# Mutating a minibinder against a STAS domain protein

The surface our minibinder covers is a mostly helical patch on a STAS domain-containing protein from Rubinisphaera. It offers leucine, isoleucine and tyrosine side chains, mixed with small polar residues and positively charged arginines.

Here is the target: MSEYTKNFQPFYFSLEPNGKIAVVRFKHPRLSEEDNIEQLGFELMHIVDQLGYNQIILSMKGVEWVTSSILGKLIHLHRHLQRINGELALCELAPGVVDVMETSRLHTYFCILPGVEESIAQFETEK

And here is the starting binder, 63 residues long: NSEVEILVELFKSLDKEDLIDVLEDLADNSGPEYIIIFAEALERMGDEEVVEVFKEILKRRLQ

Backbone model:
Amino acid sequence: MSEYTKNFQPFYFSLEPNGKIAVVRFKHPRLSEEDNIEQLGFELMHIVDQLGYNQIILSMKGVEWVTSSILGKLIHLHRHLQRINGELALCELAPGVVDVMETSRLHTYFCILPGVEESIAQFETEK
Amino acid sequence: NSEVEILVELFKSLDKEDLIDVLEDLADNSGPEYIIIFAEALERMGDEEVVEVFKEILKRRLQ
Repeated sequence: MSEYTKNFQPFYFSLEPNGKIAVVRFKHPRLSEEDNIEQLGFELMHIVDQLGYNQIILSMKGVEWVTSSILGKLIHLHRHLQRINGELALCELAPGVVDVMETSRLHTYFCILPGVEESIAQFETEK
Repeated sequence: NSEVEILVELFKSLDKEDLIDVLEDLADNSGPEYIIIFAEALERMGDEEVVEVFKEILKRRLQ
């Protein structure tokens, strides 16, 4: 267990290290504009910038609603990871979240997989 | 109205560099019918600079 993860207590999610992979599990069923979206963005970027992960899995299990502003933060994380040759996967999306992804054409922009195990397997298949 | 409105809200939520990246990906991975929808969303944002950037993206894809 690293000292970095010991000092990081994000509000919006729990962080579950899995070797070189950071598994993120959101704590709240609604990620909406009524939340502190900038804090969510900072918490996600902390995983990369301070904790040094370049392989991140976002488990959306239990998340029933996301807004465009939240999707914007995920896009920003994705771009940041791309710049350092890292990877991002989203998984366990509820039907309502899938609908938003498809409507905004982000279902092809993001790597979307059924679950955490499938996402780990995808990351272990080096290109 | 719903697809365009969702895209306007998404595009407004992005800083310019993120927006350009998304537009490049969408241009690469979308058919002509969606390109028209993206253009309409960008026009509704009213940001002439972003509209010009999107035109440049499409121009490069055609060459």

The binder's first helix lays I6, L7 and L10 against the target's T103, S104 and L106. Its second helix faces target I75, H76, R79 and Y109, and its third reaches target R105. Every structure and outcome we discuss is computed rather than measured. Each mutant is made from, and compared with, the best design so far, which we call the working design.

1. We begin with S13E and S30N, which together are predicted to bind better. Binder S13 hydrogen-bonds to the backbone of target S68, whereas E13 lies against S68 and S69 and bonds to S69. The binder's loop position 30, previously without steady contact, now hydrogen-bonds to target R105, and binder E17 gains a salt bridge to target R79. Either mutation could be responsible, and both enter the working design.

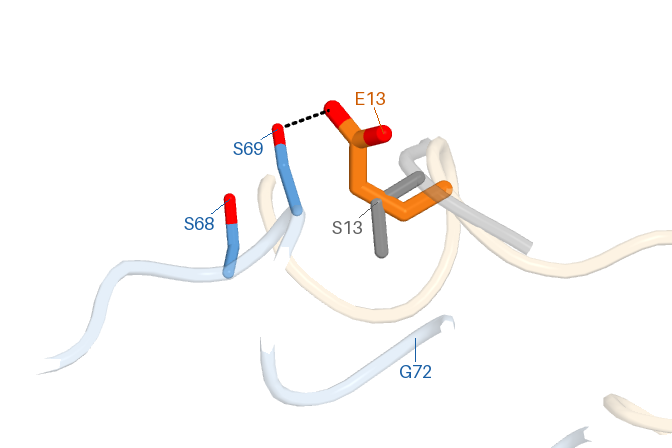
S13E is shown near target S68, S69 and G72, with the old side chain gray, the new one orange and target residues blue. Dashes in these pictures mark polar contacts in a single prediction; only those that persist from model to model count as bonds in the text.

2. V22P, in the second helix, is predicted to be strongly deleterious. The valine rests against target I75 and Y109; with proline, the binder cannot be placed reliably at all. Proline lacks the backbone hydrogen a helix needs, so it probably distorts this one. We keep valine.

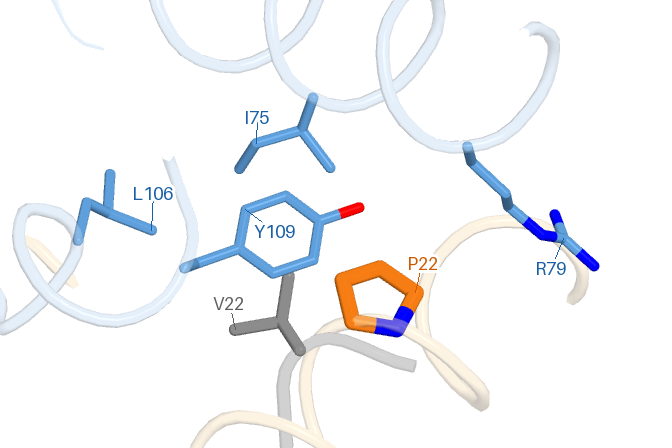
V22P is shown with target I75, R79, L106 and Y109.

3. F38W, in the third helix, is expected to reduce affinity. Phenylalanine lies against target R105, while tryptophan finds no lasting contact, and binder N29 loses touch with target T108. The larger ring may not fit, and F38 stays.

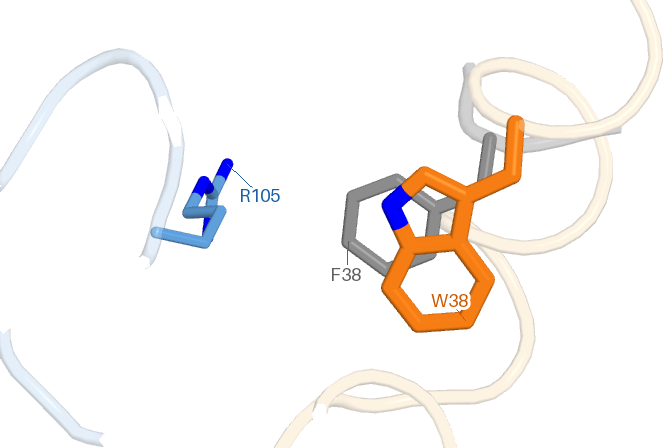
F38W is shown with target R105.

4. Y34E, on the same helix, is predicted to be neutral. Tyrosine leans on target R105, which glutamate only grazes. Binder N30 loses its hydrogen bond to that arginine, but binder E3 gains a salt bridge to it, perhaps compensating. The working design is unchanged.

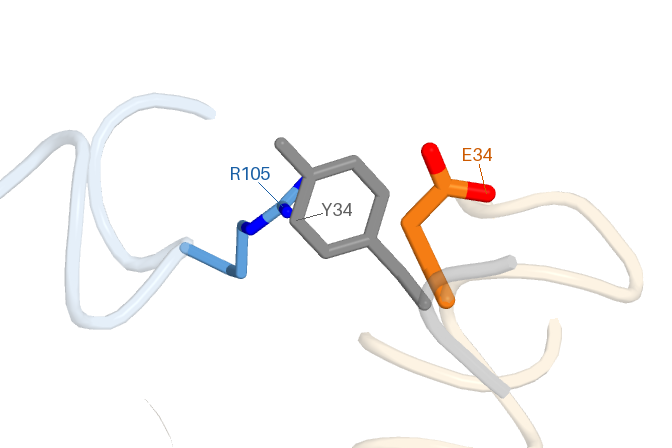
Y34E appears beside target R105.

5. With E13L and E17I, the mutant is less likely to bind, by the model. Leucine still touches target S68 and S69 but loses the hydrogen bond. Isoleucine, in the second helix, still touches target R79 but loses the salt bridge and backbone hydrogen bond. Giving up these polar contacts plausibly explains the cost, and we take neither mutation.

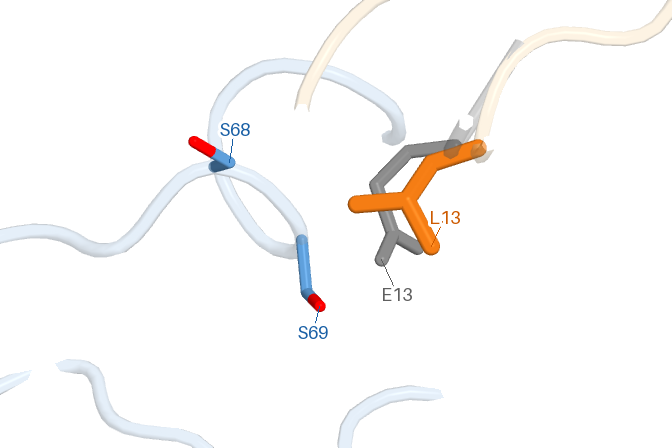
E13L appears with target S68 and S69.

6. F38Q is predicted to be harmful. Glutamine does not maintain the ring's contact with target R105. New links from binder E3 to R105, and from binder Y34 to the backbone of target S104, apparently cannot make up for that. We retain phenylalanine.

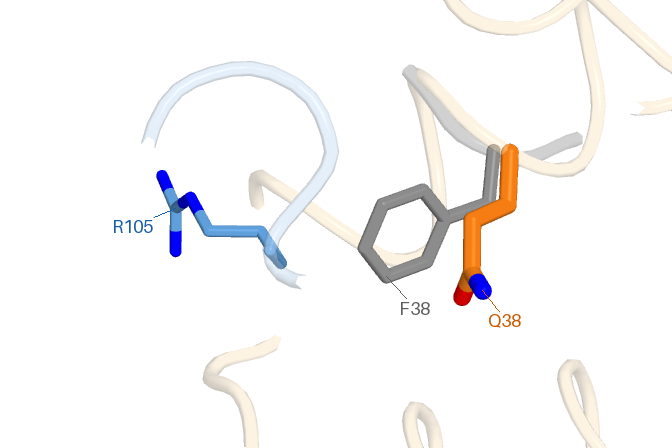
F38Q is drawn with target R105.

7. D18Q and D25N, both in the second helix, are predicted to bind far worse. Binder Q18 preserves the hydrogen bond to target H76 but loses aspartate's salt bridge to R79. Binder N25 stays against target Y109 and adds hydrogen bonds to T108 and the Y109 backbone, while binder L14 leaves target G72. The lost charge at 18 is a reasonable suspect, although binder D21 picks up a bridge to R79 and neither mutation is tested alone. Both are dropped.

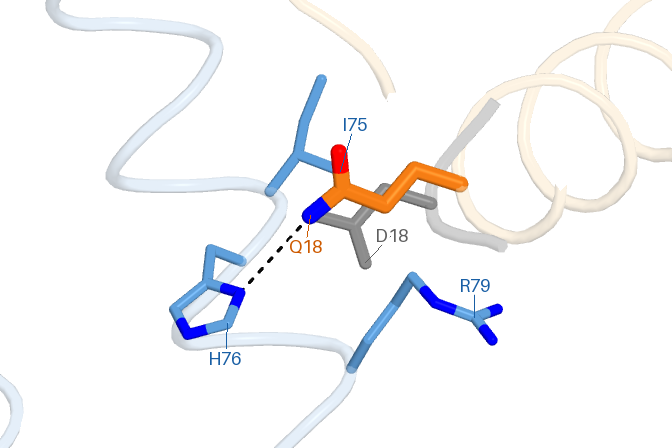
D18Q is drawn with target I75, H76 and R79.

8. Pairing E17W with N30Y is expected to reduce affinity. The new rings touch target R79 and R105, respectively, but position 17 loses its salt bridge and position 30 its hydrogen bond. Binder L7 and Y34 also slip from target S104 and R105. Bulk seems a poor substitute for polar partners here, so we leave this pair behind.

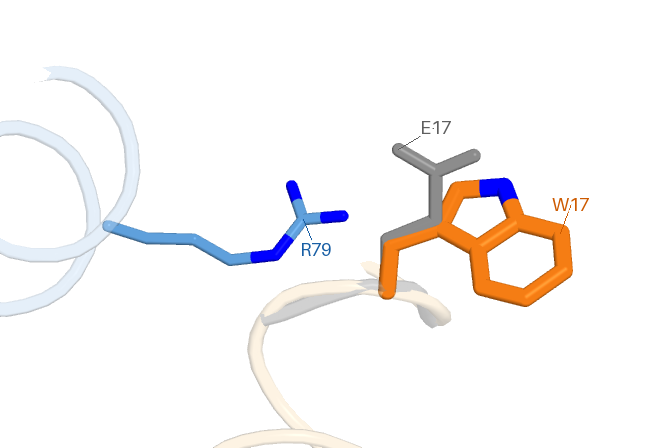
E17W is shown beside target R79.

9. E3N with L14S is predicted to be highly deleterious. Binder position 3, in the first helix, only brushes target T103 before and after. Binder L14, in the following loop, covers target G72 and I75, whereas serine scarcely reaches G72. Glycine leaves room for a large hydrophobic neighbor, so losing leucine is the likelier cause. Neither mutation is kept.

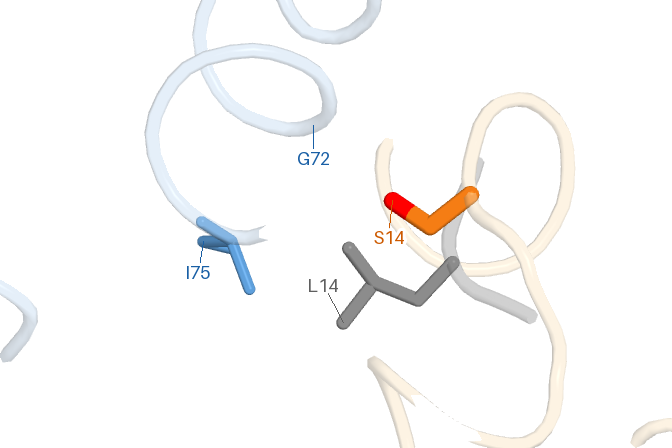
L14S is shown with target G72 and I75.

10. Combining L7E and D25Q makes the design far less likely to bind, by the model. Glutamate still meets target S104, and glutamine stays on target Y109 while adding a hydrogen bond to Q82. Binder F38, however, loses target R105. That loss, or the cost of partly burying a charge where leucine sat, may explain the result. We discard both.

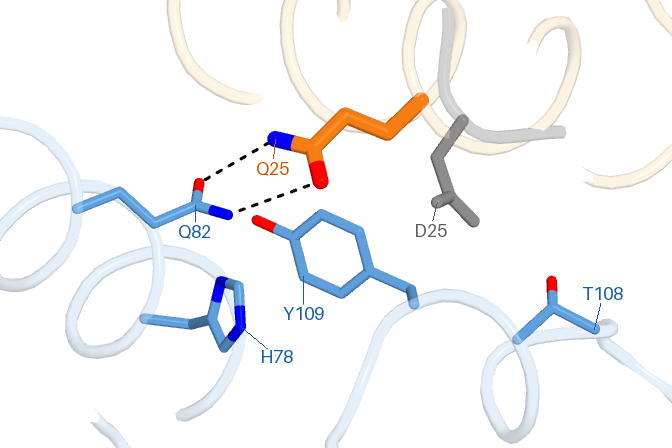
D25Q appears among target H78, Q82, T108 and Y109.

11. E13N is predicted to be harmless. Asparagine remains against target S68 and S69 without glutamate's hydrogen bond, suggesting that this bond is dispensable. That hints at position 17 as the trouble in mutant 5, though leucine at 13 could carry its own penalty. The working design keeps E13.

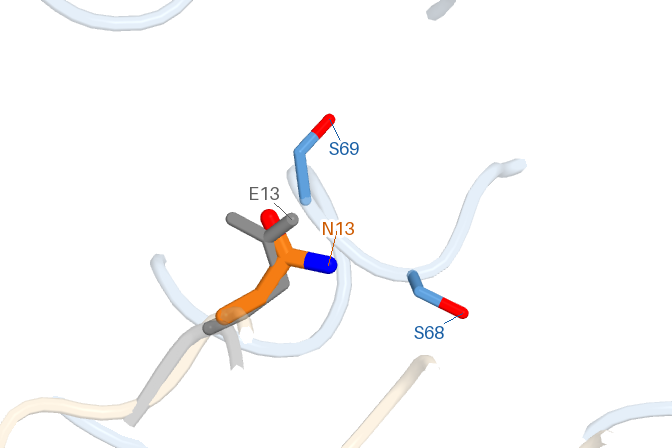
E13N appears beside target S68 and S69.

12. F38R is expected to reduce affinity sharply. Contact with target R105 disappears, as does the backbone hydrogen bond between binder E17 and target R79. Repulsion between arginines may add to the loss of packing we also see with tryptophan and glutamine. F38 remains.

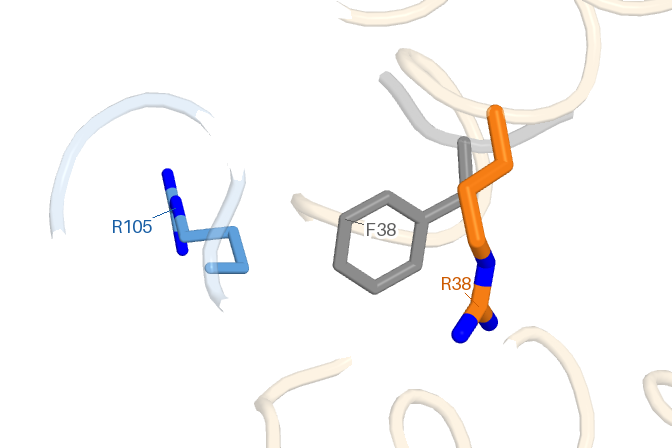
F38R is shown with target R105.

13. V22L is predicted to be beneficial. Valine touches target I75 and Y109, while leucine reaches L106 and Y109. Binder Y34 gains a hydrogen bond to target R105, although binder E13 now sits near the like-charged target E33. Leucine is longer than valine and, unlike proline, comfortable in a helix, which probably suits this hydrophobic spot. It joins the working design.

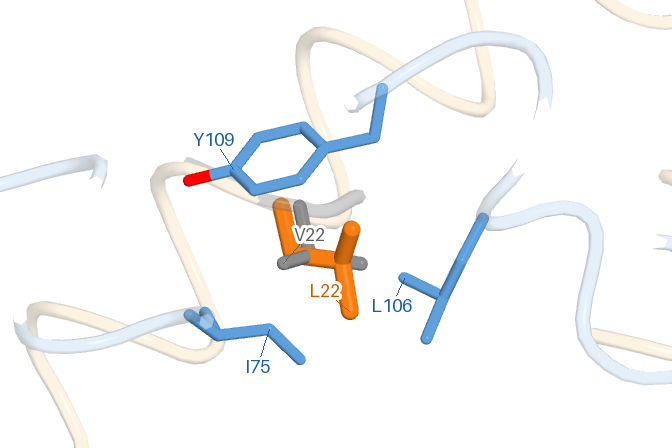
V22L is drawn with target I75, L106 and Y109.

14. E13S plus Y34Q is predicted to bind worse. Serine escapes the charge of target E33 and bonds to the S68 backbone, but gives up packing along S68 and S69 and the bond to S69. Glutamine touches target R105 without tyrosine's hydrogen bond. Each position has tolerated another mutation, so we cannot assign the blame, and we carry neither forward.

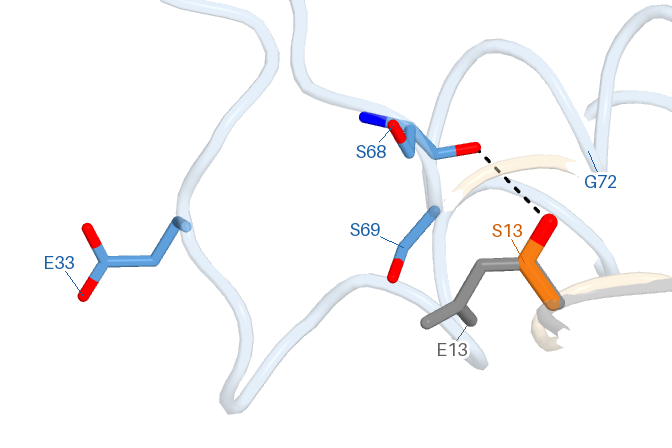
E13S is drawn with target E33, S68, S69 and G72.

15. D25Y is expected to leave affinity about the same. Aspartate simply rests on target Y109; tyrosine both touches and hydrogen-bonds to T108 and Y109. Meanwhile, binder D21 trades its hydrogen bond to Y109 for a salt bridge to target R79. The added contacts bring no clear advantage, so D25 stays.

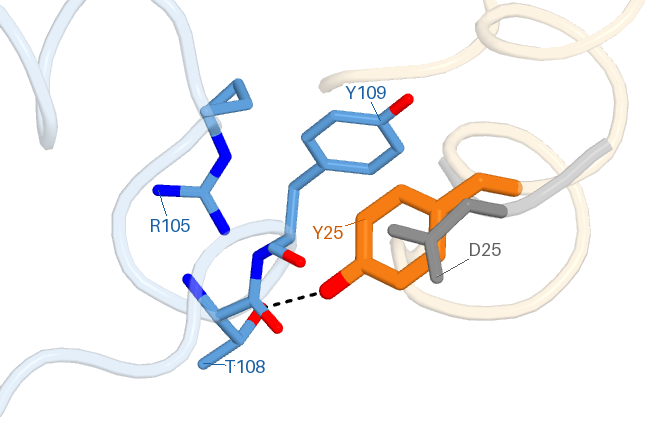
D25Y is shown with target R105, T108 and Y109.

16. N1S and D25K together are expected to enhance affinity. The binder's first residue has no steady target contact in either form, and lysine rests on target Y109 as aspartate does. Binder N30 gains a hydrogen bond to target T108, while binder E13 loses its bond to target S69. These contacts do not readily explain the gain. We keep both mutations.

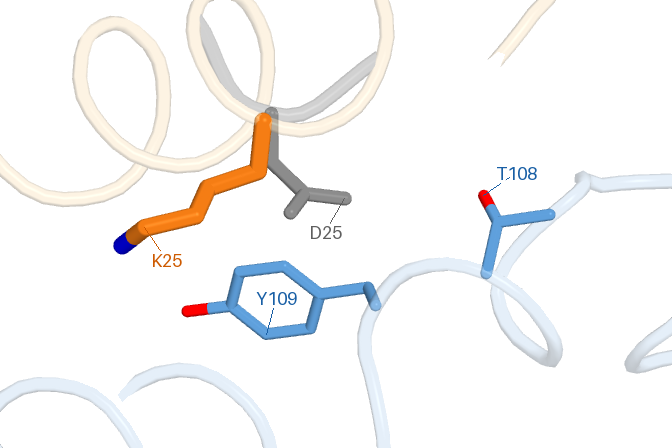
D25K is shown with target T108 and Y109.

That gives us the best design overall, carrying N1S, S13E, V22L, D25K and S30N. It has a confidently modelled interface and is predicted to bind far better than the start.

Here is its sequence: SSEVEILVELFKELDKEDLIDLLEKLADNNGPEYIIIFAEALERMGDEEVVEVFKEILKRRLQ

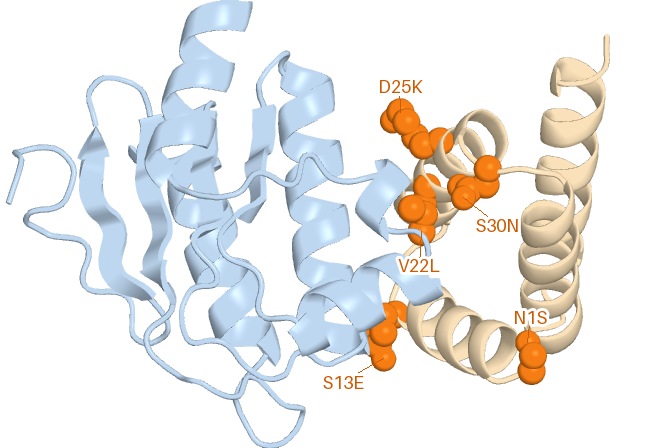
The whole final complex shows the target in pale blue and the binder in pale orange, with side chains that differ from the start as orange spheres.

So what does this target want? The predictions favor a hydrophobic center, with binder L10, L14 and L22 covering target L71, G72, I75, L106 and Y109, and binder I6 and L7 alongside. The cleanest evidence, from single mutations, supports leucine at 22 and phenylalanine at 38, where the ring lies against target R105.

Around that center, they favor acidic side chains at binder 17 and 18 facing target R79, and a hydrogen-bonding asparagine at 30 facing R105, though these lessons come from paired mutations. Binder positions 13, 25 and 34 look more forgiving: 13 accepts glutamate or asparagine, 25 accepts aspartate, tyrosine or lysine, and 34 accepts tyrosine or glutamate. The predictions argue against proline at 22 and against tryptophan, glutamine or especially arginine at 38. More tentatively, they also warn against making L7 or L14 polar, or removing the negative charges that face target R79.